Client: The target is a bacterial 2-oxo-4-hydroxy-4-carboxy-5-ureidoimidazoline decarboxylase: MTSRPTDTDTTKASTIQALNALPESELRTQLRACCAANTWVEGMLAARPYADLADLHRQAENLWPSLSEADWLEAFDAHPQIGDINSLKAKYADTQATAGHEQAGASGASDDVLQRLKTQNEAYVARFGFIFIVCATGKSATEMLELLEARLPNTRAQEIDNAAREQAQITHLRLEKLL

The starting minibinder is: PTPRERWERVLEQIRRDQGAYIADAIAEIGRNAINPKFDIEEVGGDLREYLSKFPEYTPDDVDEMIDAFKAYVRDAR

In silico complex, binder last:
Amino acid sequence: MTSRPTDTDTTKASTIQALNALPESELRTQLRACCAANTWVEGMLAARPYADLADLHRQAENLWPSLSEADWLEAFDAHPQIGDINSLKAKYADTQATAGHEQAGASGASDDVLQRLKTQNEAYVARFGFIFIVCATGKSATEMLELLEARLPNTRAQEIDNAAREQAQITHLRLEKLL
Amino acid sequence: PTPRERWERVLEQIRRDQGAYIADAIAEIGRNAINPKFDIEEVGGDLREYLSKFPEYTPDDVDEMIDAFKAYVRDAR
């Protein structure tokens, strides 16, 4: 293989070899996009070169559990909150469009679920001191609400562990997207 | 692809990446933005700010998503 990504494609690695060849500052930026814990980012940088995708994941999965709670909370705080999208939905609500959605039937249930997600997310933050972390890939809004409500009664120690497992899943999916 | 098809592809990508909750909310915002009382540039700016918070989306990814949104709304109006 003698070709390289063009200058127009330098912001995104397309192979493990391209990822290994990135300038350190660019790789740091891309790793931080996968997980914002600085200790994790620097550990991943130090693990370069990665032998293949499986090795990339192995390094990430070995580092993450070794981090402190403070490192985990640093990663959690970098996520957009569910409340942010609900605020935008409310800002751009339109009663004429809502009337059209009533014939679809599902829109009213979705609105109720979204409002409960907002309320319960606020309760989660008030109870635990960090945002509700869930790997949302492939989940319906109802499924997310069920998970949130099931996790609300947990202890903080339980929720730190649950959030860390979800972050690891998010990190895995984000690392896949680097390639 | 048509503006609607471009936007539907963006929503499908968001659904795969962020789940149905986020994707459905953004889809509703997009449908509501067809009403001319909403300024396309203001809605687009808010969506850009929100989508930029997801680290897996590069600035170019977000630009494409917002361009698709604006094309969809303009075509639907």
């Amino acid at each position: 293989m003698t070709s390289r990504p063009t200058d127009t494609d330098t912001t995104k690695a397309s192979t493990i070899q391209a990822l290994n060849a990135l300038p350190e500052s660019e790789l740091r930026t891309q790793l931080r996009a996968c997980c914002a814990a600085n200790t994790w980012v620097e550990g991943m940088l130090a693990a370069r070169p990665y032998a293949d995708l499986a090795d990339l994941h192995r390094q990430a999965e070995n580092l993450w559990p070794s981090l402190s709670e403070a490192d985990w909370l640093e990663a959690f705080d970098a996520h957009p909150q569910i409340g942010d999208i609900n605020s935008l939905k409310a800002k751009y609500a339109d009663t004429q469009a809502t009337a059209g959605h009533e014939q679809a039937g599902a829109s009213g249930a979705s609105d109720d679920v979204l409002q409960r997600l907002k309320t319960q997310n606020e309760a989660y933050v008030a109870r635990f001191g960090f945002i509700f972390i869930v790997c949302a890939t492939g989940k319906s809004a109802t499924e997310m609400l069920e998970l949130l409500e099931a996790r609300l009664p947990n202890t903080r120690a339980q929720e730190i562990d649950n959030a860390a497992r979800e972050q690891a899943q998010i990190t895995h999916l984000r690392l896949e997207k680097l390639l | 692809p048509t503006p609607r098809e471009r936007w539907e592809r963006v929503l499908e990508q968001i659904r795969r990446d962020q789940g149905a909750y986020i994707a459905d909310a953004i889809a509703e915002i997009g449908r509501n933005a067809i009403n001319p009382k909403f300024d396309i540039e203001e809605v687009g700016g808010d969506l850009r700010e929100y989508l930029s918070k997801f680290p897996e989306y590069t600035p170019d990814d977000v630009d494409e998503m917002i361009d698709a949104f604006k094309a969809y709304v303009r075509d639907a109006r």

Consultant: All structures and changes in binding discussed here are computed predictions, not measurements.

Client: What does Tyr21Lys + Tyr50His do to the binder?

Consultant: Tyr21 packs against target Ile82, Leu114, Leu117 and Ala141 and hydrogen-bonds to Asn86; Tyr50 rests on target Asp84, Ile85 and Leu88. The mutant ranks worse, with no reliable binding pose. A charged lysine probably suits the hydrophobic patch around Tyr21 poorly, though the histidine may contribute.

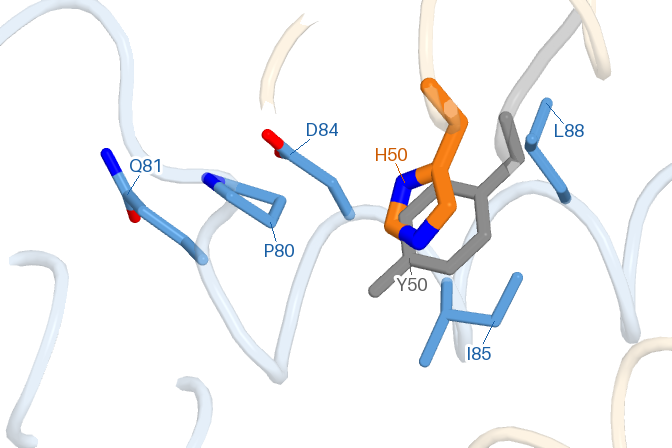
Tyr50His near target Asp84, Ile85 and Leu88, with the old side chain gray, the new one orange and target residues blue. In every panel, a dashed line is a polar contact in that particular model; some don't hold up in repeat predictions, and the text doesn't count them.

Client: And Arg16Leu + Asn32Glu + Glu56Gln?

Consultant: Arg16 grazes target Thr137, Asn32 hydrogen-bonds to target Tyr92's backbone beside Asp94, and Glu56 forms a salt bridge with target Arg174. The predicted effect is negative, and the pose becomes uncertain. Glu32 could repel that aspartate, while neutral Gln56 cannot keep the bridge.

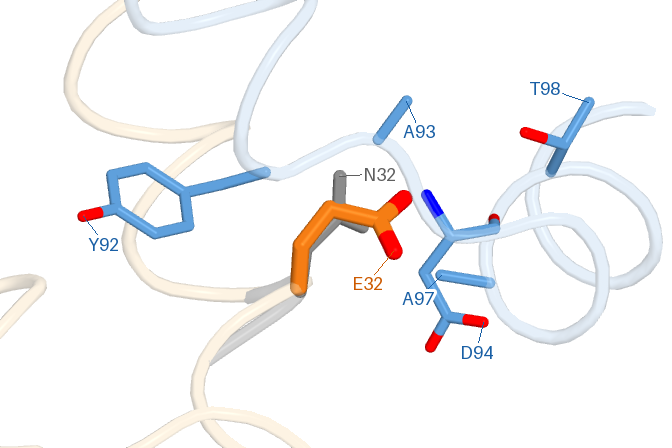
Asn32Glu, overlaid on the earlier pose, near target Tyr92 and Asp94.

Client: What about Tyr21Trp + Ile22Ala + Asn35Gly + Tyr50Leu?

Consultant: Besides the tyrosines' contacts, this involves Ile22's packing on target Ile85 and Asn35's hydrogen bond to target Asp94. The set is predicted to be harmless but no improvement, so the starting sequence remains the working design. Trp21 covers target Ile82, Ile85, Leu114 and Ala141 without the Asn86 bond, and Leu50 meets Ile85 and Leu88. Ala22 and Gly35 contribute little contact. Retaining hydrophobic cover may explain the tolerance.

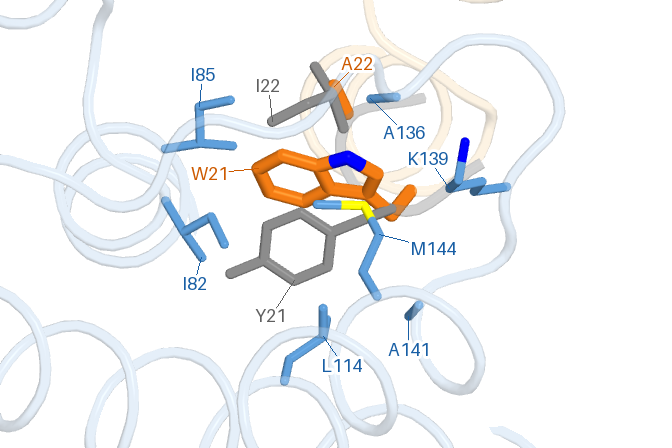
Tyr21Trp + Ile22Ala near target Ile82, Ile85, Leu114 and Ala141.

Client: How does Ile22Met + Ala25Leu + Glu56Asp + Asp63Ser fare?

Consultant: Ile22 and Ala25, on the binder's second helix, both touch target Ile85. Glu56, in a loop, pairs with target Arg174, and Asp63 has no lasting contact. The modelled interaction gets stronger, making this the working design. Met22 keeps Ile85, Leu25 additionally reaches target Lys89 and Leu114, and Asp56 bridges both Arg174 and Lys177. Ser63 stays off the interface. Fuller packing and better charge pairing are both plausible causes.

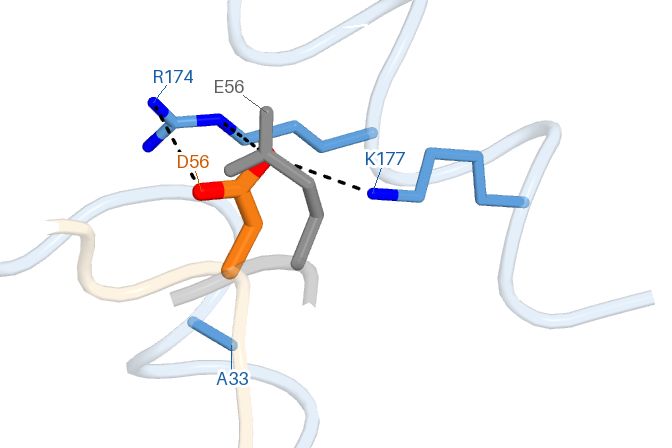
Glu56Asp beside target Ala33, Arg174 and Lys177.

Client: What happens with Tyr21Ile + Glu42Ser + Pro55Met?

Consultant: Tyr21's patch now includes target Met144. Glu42 pairs with target Lys91, and Pro55 lightly brushes the target around Ala33 and Arg174. This mutant ranks far worse and has no dependable pose. Isoleucine is hydrophobic but may lack an aromatic ring's reach, and serine gives up the salt bridge.

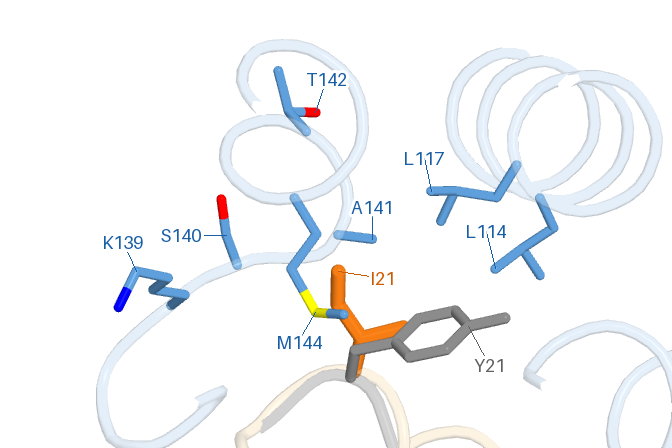
Tyr21Ile, overlaid on the earlier pose, near target Leu114, Leu117 and Ala141.

Client: And Tyr21Arg + Phe54Ala?

Consultant: Tyr21 occupies that same patch, while Phe54, in a loop, lies against target Pro80. By the model, the mutant is much less likely to bind, and its placement is unresolved. Arginine would bring charge among hydrophobic side chains, and alanine removes the ring covering the proline; either could be costly.

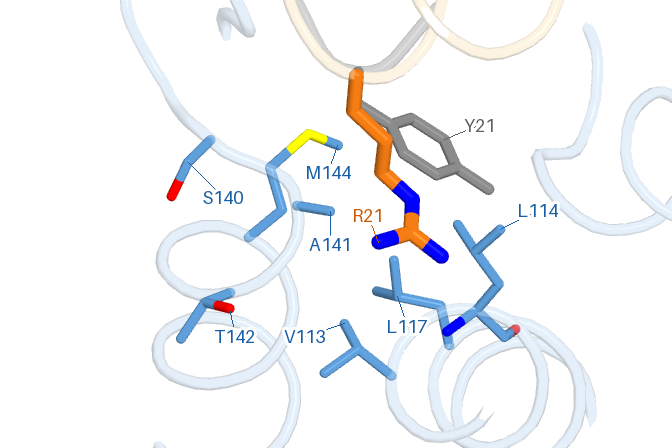
Tyr21Arg, overlaid on the earlier pose, near target Leu114, Leu117 and Met144.

Client: What of Gln18Leu + Glu28Gln + Phe54Glu?

Consultant: Gln18 skims target Ala136 and Arg174, Glu28 forms a salt bridge with target Lys89, and Phe54 covers target Pro80. The combination is predicted to be very harmful, leaving no trustworthy pose. I suspect the loss of Phe54's nonpolar surface, although the broken salt bridge cannot be excluded.

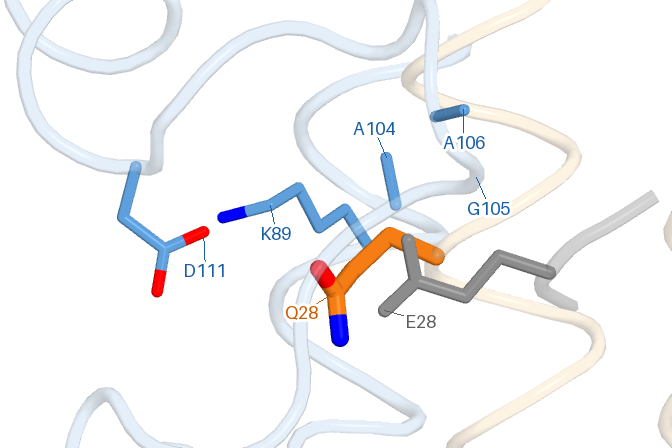
Glu28Gln near target Lys89 and Asp111.

Client: How about Arg16Glu + Ala20Gln + Ile29Val + Asp56Arg?

Consultant: Arg16 and Ala20 make glancing contact with target Thr137 and Lys139, respectively. Ile29 packs against target Leu88 and Lys89, and Asp56 pairs with target Arg174 and Lys177. The modelled interaction gets much weaker, with no settled arrangement. Arg56 would face positive charges, making repulsion a likely contributor.

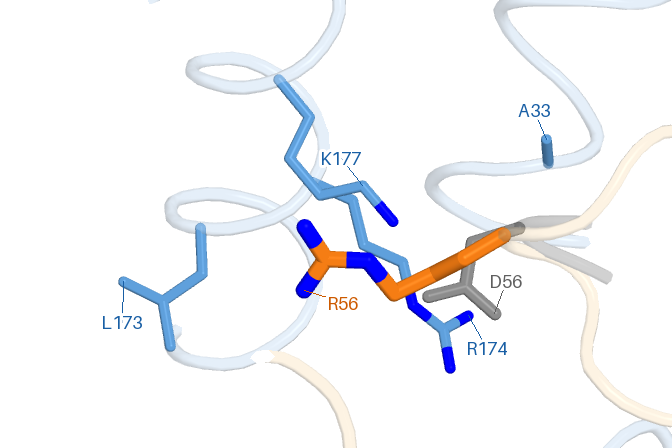
Asp56Arg, overlaid on the earlier pose, near target Arg174 and Lys177.

Client: What does Glu28Val + Gly30Ala + Ala76Gly do?

Consultant: Glu28 both packs and pairs with target Lys89; Gly30 and Ala76 have no persistent target contacts. The mutant ranks far better and becomes the working design. Val28 still packs on Lys89, so that salt bridge appears dispensable. Ala30 and Gly76 remain off the interface, though alanine may steady the second helix. Binder Tyr21 gains a hydrogen bond to target Lys118's backbone and binder Ile29 reaches target Ile85, while some contacts disappear, including binder Tyr50's with target Leu88. No single mutation can be credited.

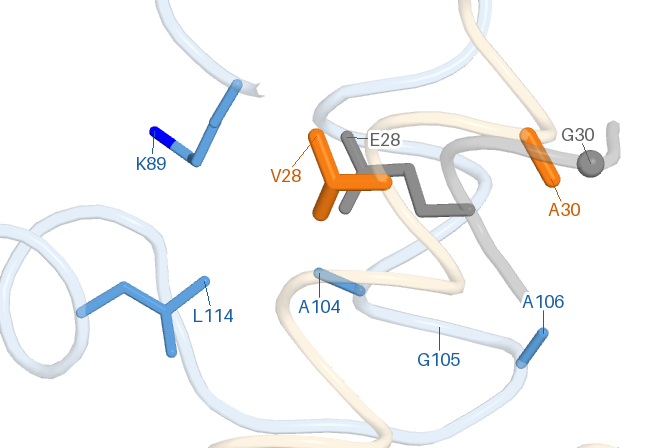
Glu28Val + Gly30Ala, with target Lys89, Ala104 and Leu114.

Client: And Asp17Ser + Gln18Arg?

Consultant: Asp17, on the first helix, forms a salt bridge with target Lys177, and Gln18 lies loosely by target Ala136 and Arg174. The predicted effect is strongly negative, and no convincing pose emerges. Removing an acid and adding a base probably both clash with this positive region's preferences.

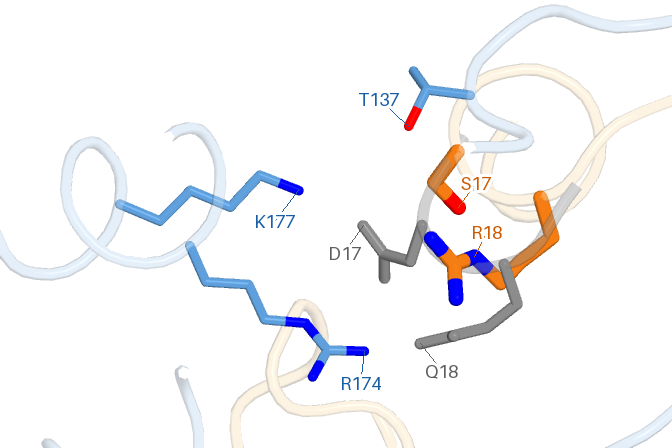
Asp17Ser + Gln18Arg near target Thr137, Arg174 and Lys177.

Client: What about Arg16Gln + Thr58Leu?

Consultant: Arg16 has a backbone hydrogen bond with target Thr137, while Thr58, in a loop, makes no regular contact. This pair is predicted to be helpful and joins the working design. Gln16 only brushes Thr137, and Leu58 stays clear. Elsewhere, binder Ala20 forms a backbone-to-backbone hydrogen bond with target Lys139, and binder Leu25 and Ile26 gain target Ile82 and Ile85, respectively. The mutated residues' own contacts do not explain the gain.

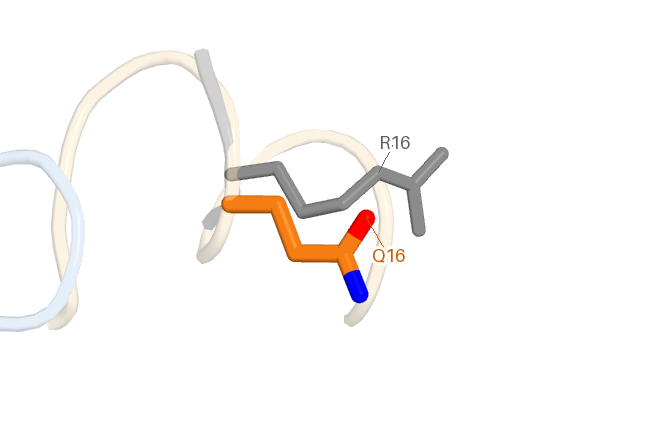
Arg16Gln, with no target residue close enough to be drawn.

Client: How does Gln16Ser + Gly19Ile + Asn35Arg + Asp46Trp come out?

Consultant: Gln16 and Gly19 sit lightly against target Thr137 and Ala136, respectively, and Asn35 hydrogen-bonds to target Asp94. Asp46, on the third helix, touches target Leu88, pairs with Lys91 and hydrogen-bonds to Tyr92. The mutant ranks much worse, without a credible pose. Tryptophan would disrupt that polar network, and isoleucine may strain the glycine's turn.

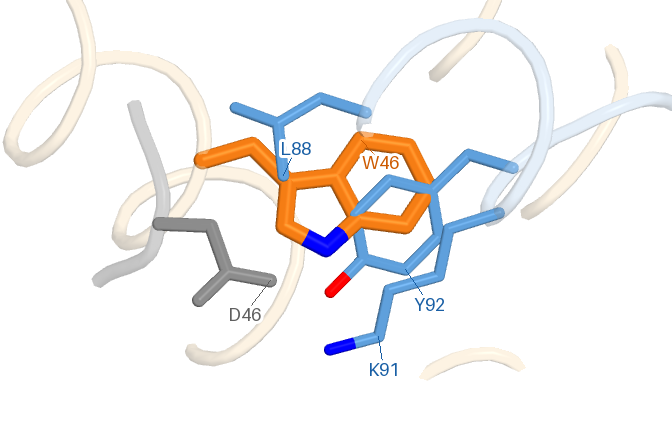
Asp46Trp, overlaid on the earlier pose, near target Leu88, Lys91 and Tyr92.

Client: And Glu42Ala + Phe54Val + Pro55Gln?

Consultant: Glu42 pairs with target Lys91 and has a backbone hydrogen bond with Tyr92. Phe54 packs on target Pro80, and Pro55 on target Ala33 and Arg174. Binding becomes far less likely, by the model, and the binder shifts. Ala42 keeps only the backbone bond, Val54 scarcely reaches Pro80, and Gln55 retains the proline's partners. Binder Tyr21 also loses its bond to target Lys118. Lost charge pairing, thinner packing and a looser loop may all contribute.

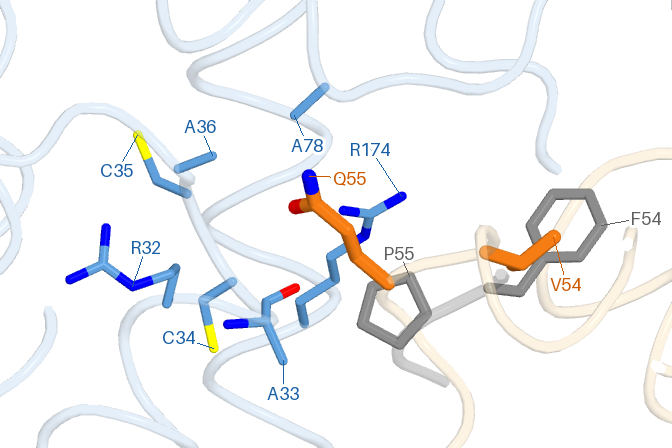
Phe54Val + Pro55Gln near target Ala33, Ala78 and Arg174.

Client: What happens with Ala20Val + Phe38Asn?

Consultant: Ala20 bonds to target Lys139's backbone and touches Ser140; Phe38 lies against target Tyr92 and Ala93. The modelled interaction gets far weaker. Val20 keeps Ser140 but loses the bond, Asn38 hardly meets Tyr92, and binder Tyr21 loses its bond to target Asn86. Valine may crowd a close backbone approach, while asparagine offers little packing surface.

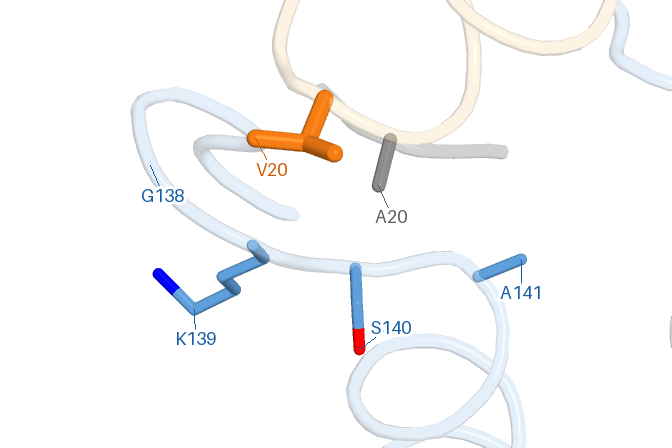
Ala20Val beside target Lys139, Ser140 and Ala141.

Client: What about Met22Ile + Leu25Ala + Val28Glu?

Consultant: These restore the starting residues. Met22 touches target Ile85, Leu25 spans target Ile82, Ile85, Asn86 and Lys89, and Val28 meets Lys89. The predicted effect is strongly negative, with a displaced pose. Ile22 loses contact, Ala25 keeps only Ile85 and Lys89, and Glu28 regains its salt bridge. This suggests that hydrophobic packing along this helix, taken together, is worth more than that charge pair.

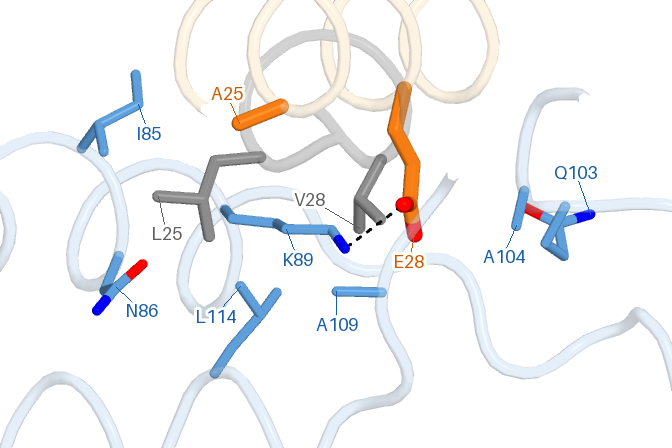
Leu25Ala + Val28Glu near target Ile85, Asn86 and Lys89.

Client: And Lys37Ala + Pro55Tyr?

Consultant: Lys37 hydrogen-bonds to target Thr95, and Pro55 rests against target Ala33 and Arg174. The mutant is predicted to be very harmful, and cannot be placed reliably. Alanine forfeits the bond, and replacing proline may unsettle the loop carrying binder Phe54 and Asp56.

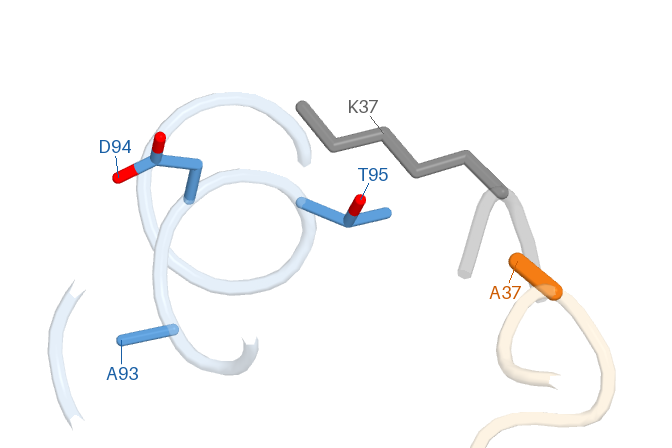
Lys37Ala near target Ala93, Asp94 and Thr95.

Client: Which design comes out best overall?

Consultant: The one carrying Arg16Gln + Ile22Met + Ala25Leu + Glu28Val + Gly30Ala + Glu56Asp + Thr58Leu + Asp63Ser + Ala76Gly. It ranks far better than the start, with a confidently predicted interface.

Its sequence is: PTPRERWERVLEQIRQDQGAYMADLIAVIARNAINPKFDIEEVGGDLREYLSKFPDYLPDDVSEMIDAFKAYVRDGR

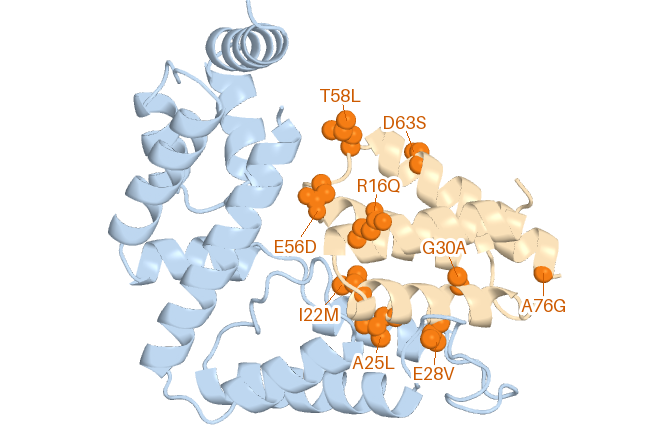
The final complex, with the target pale blue, the binder pale orange and side chains differing from the start as orange spheres.

Client: What does this target want from a binder?

Consultant: The predictions favor a hydrophobic second helix: an aromatic residue at binder position 21 against target Ile82, Leu114 and Leu117, with Met22, Leu25, Val28 and Ile29 along the target surface from Ile82 to Lys89. They also favor a small residue at binder position 20, phenylalanines at 38 and 54 against target Tyr92 and Pro80, and proline at 55.

Around that packing, they favor acids at binder positions 17 and 56 for target Lys177 and Arg174, acids at 42 and 46 for target Lys91, and Asn32 for target Tyr92's backbone.

Since the mutations came in groups, each preference is an inference. The predictions argue against charge at binder position 21, shrinking the hydrophobic contacts at 25, 38 and 54, and placing positive side chains opposite target Arg174 and Lys177.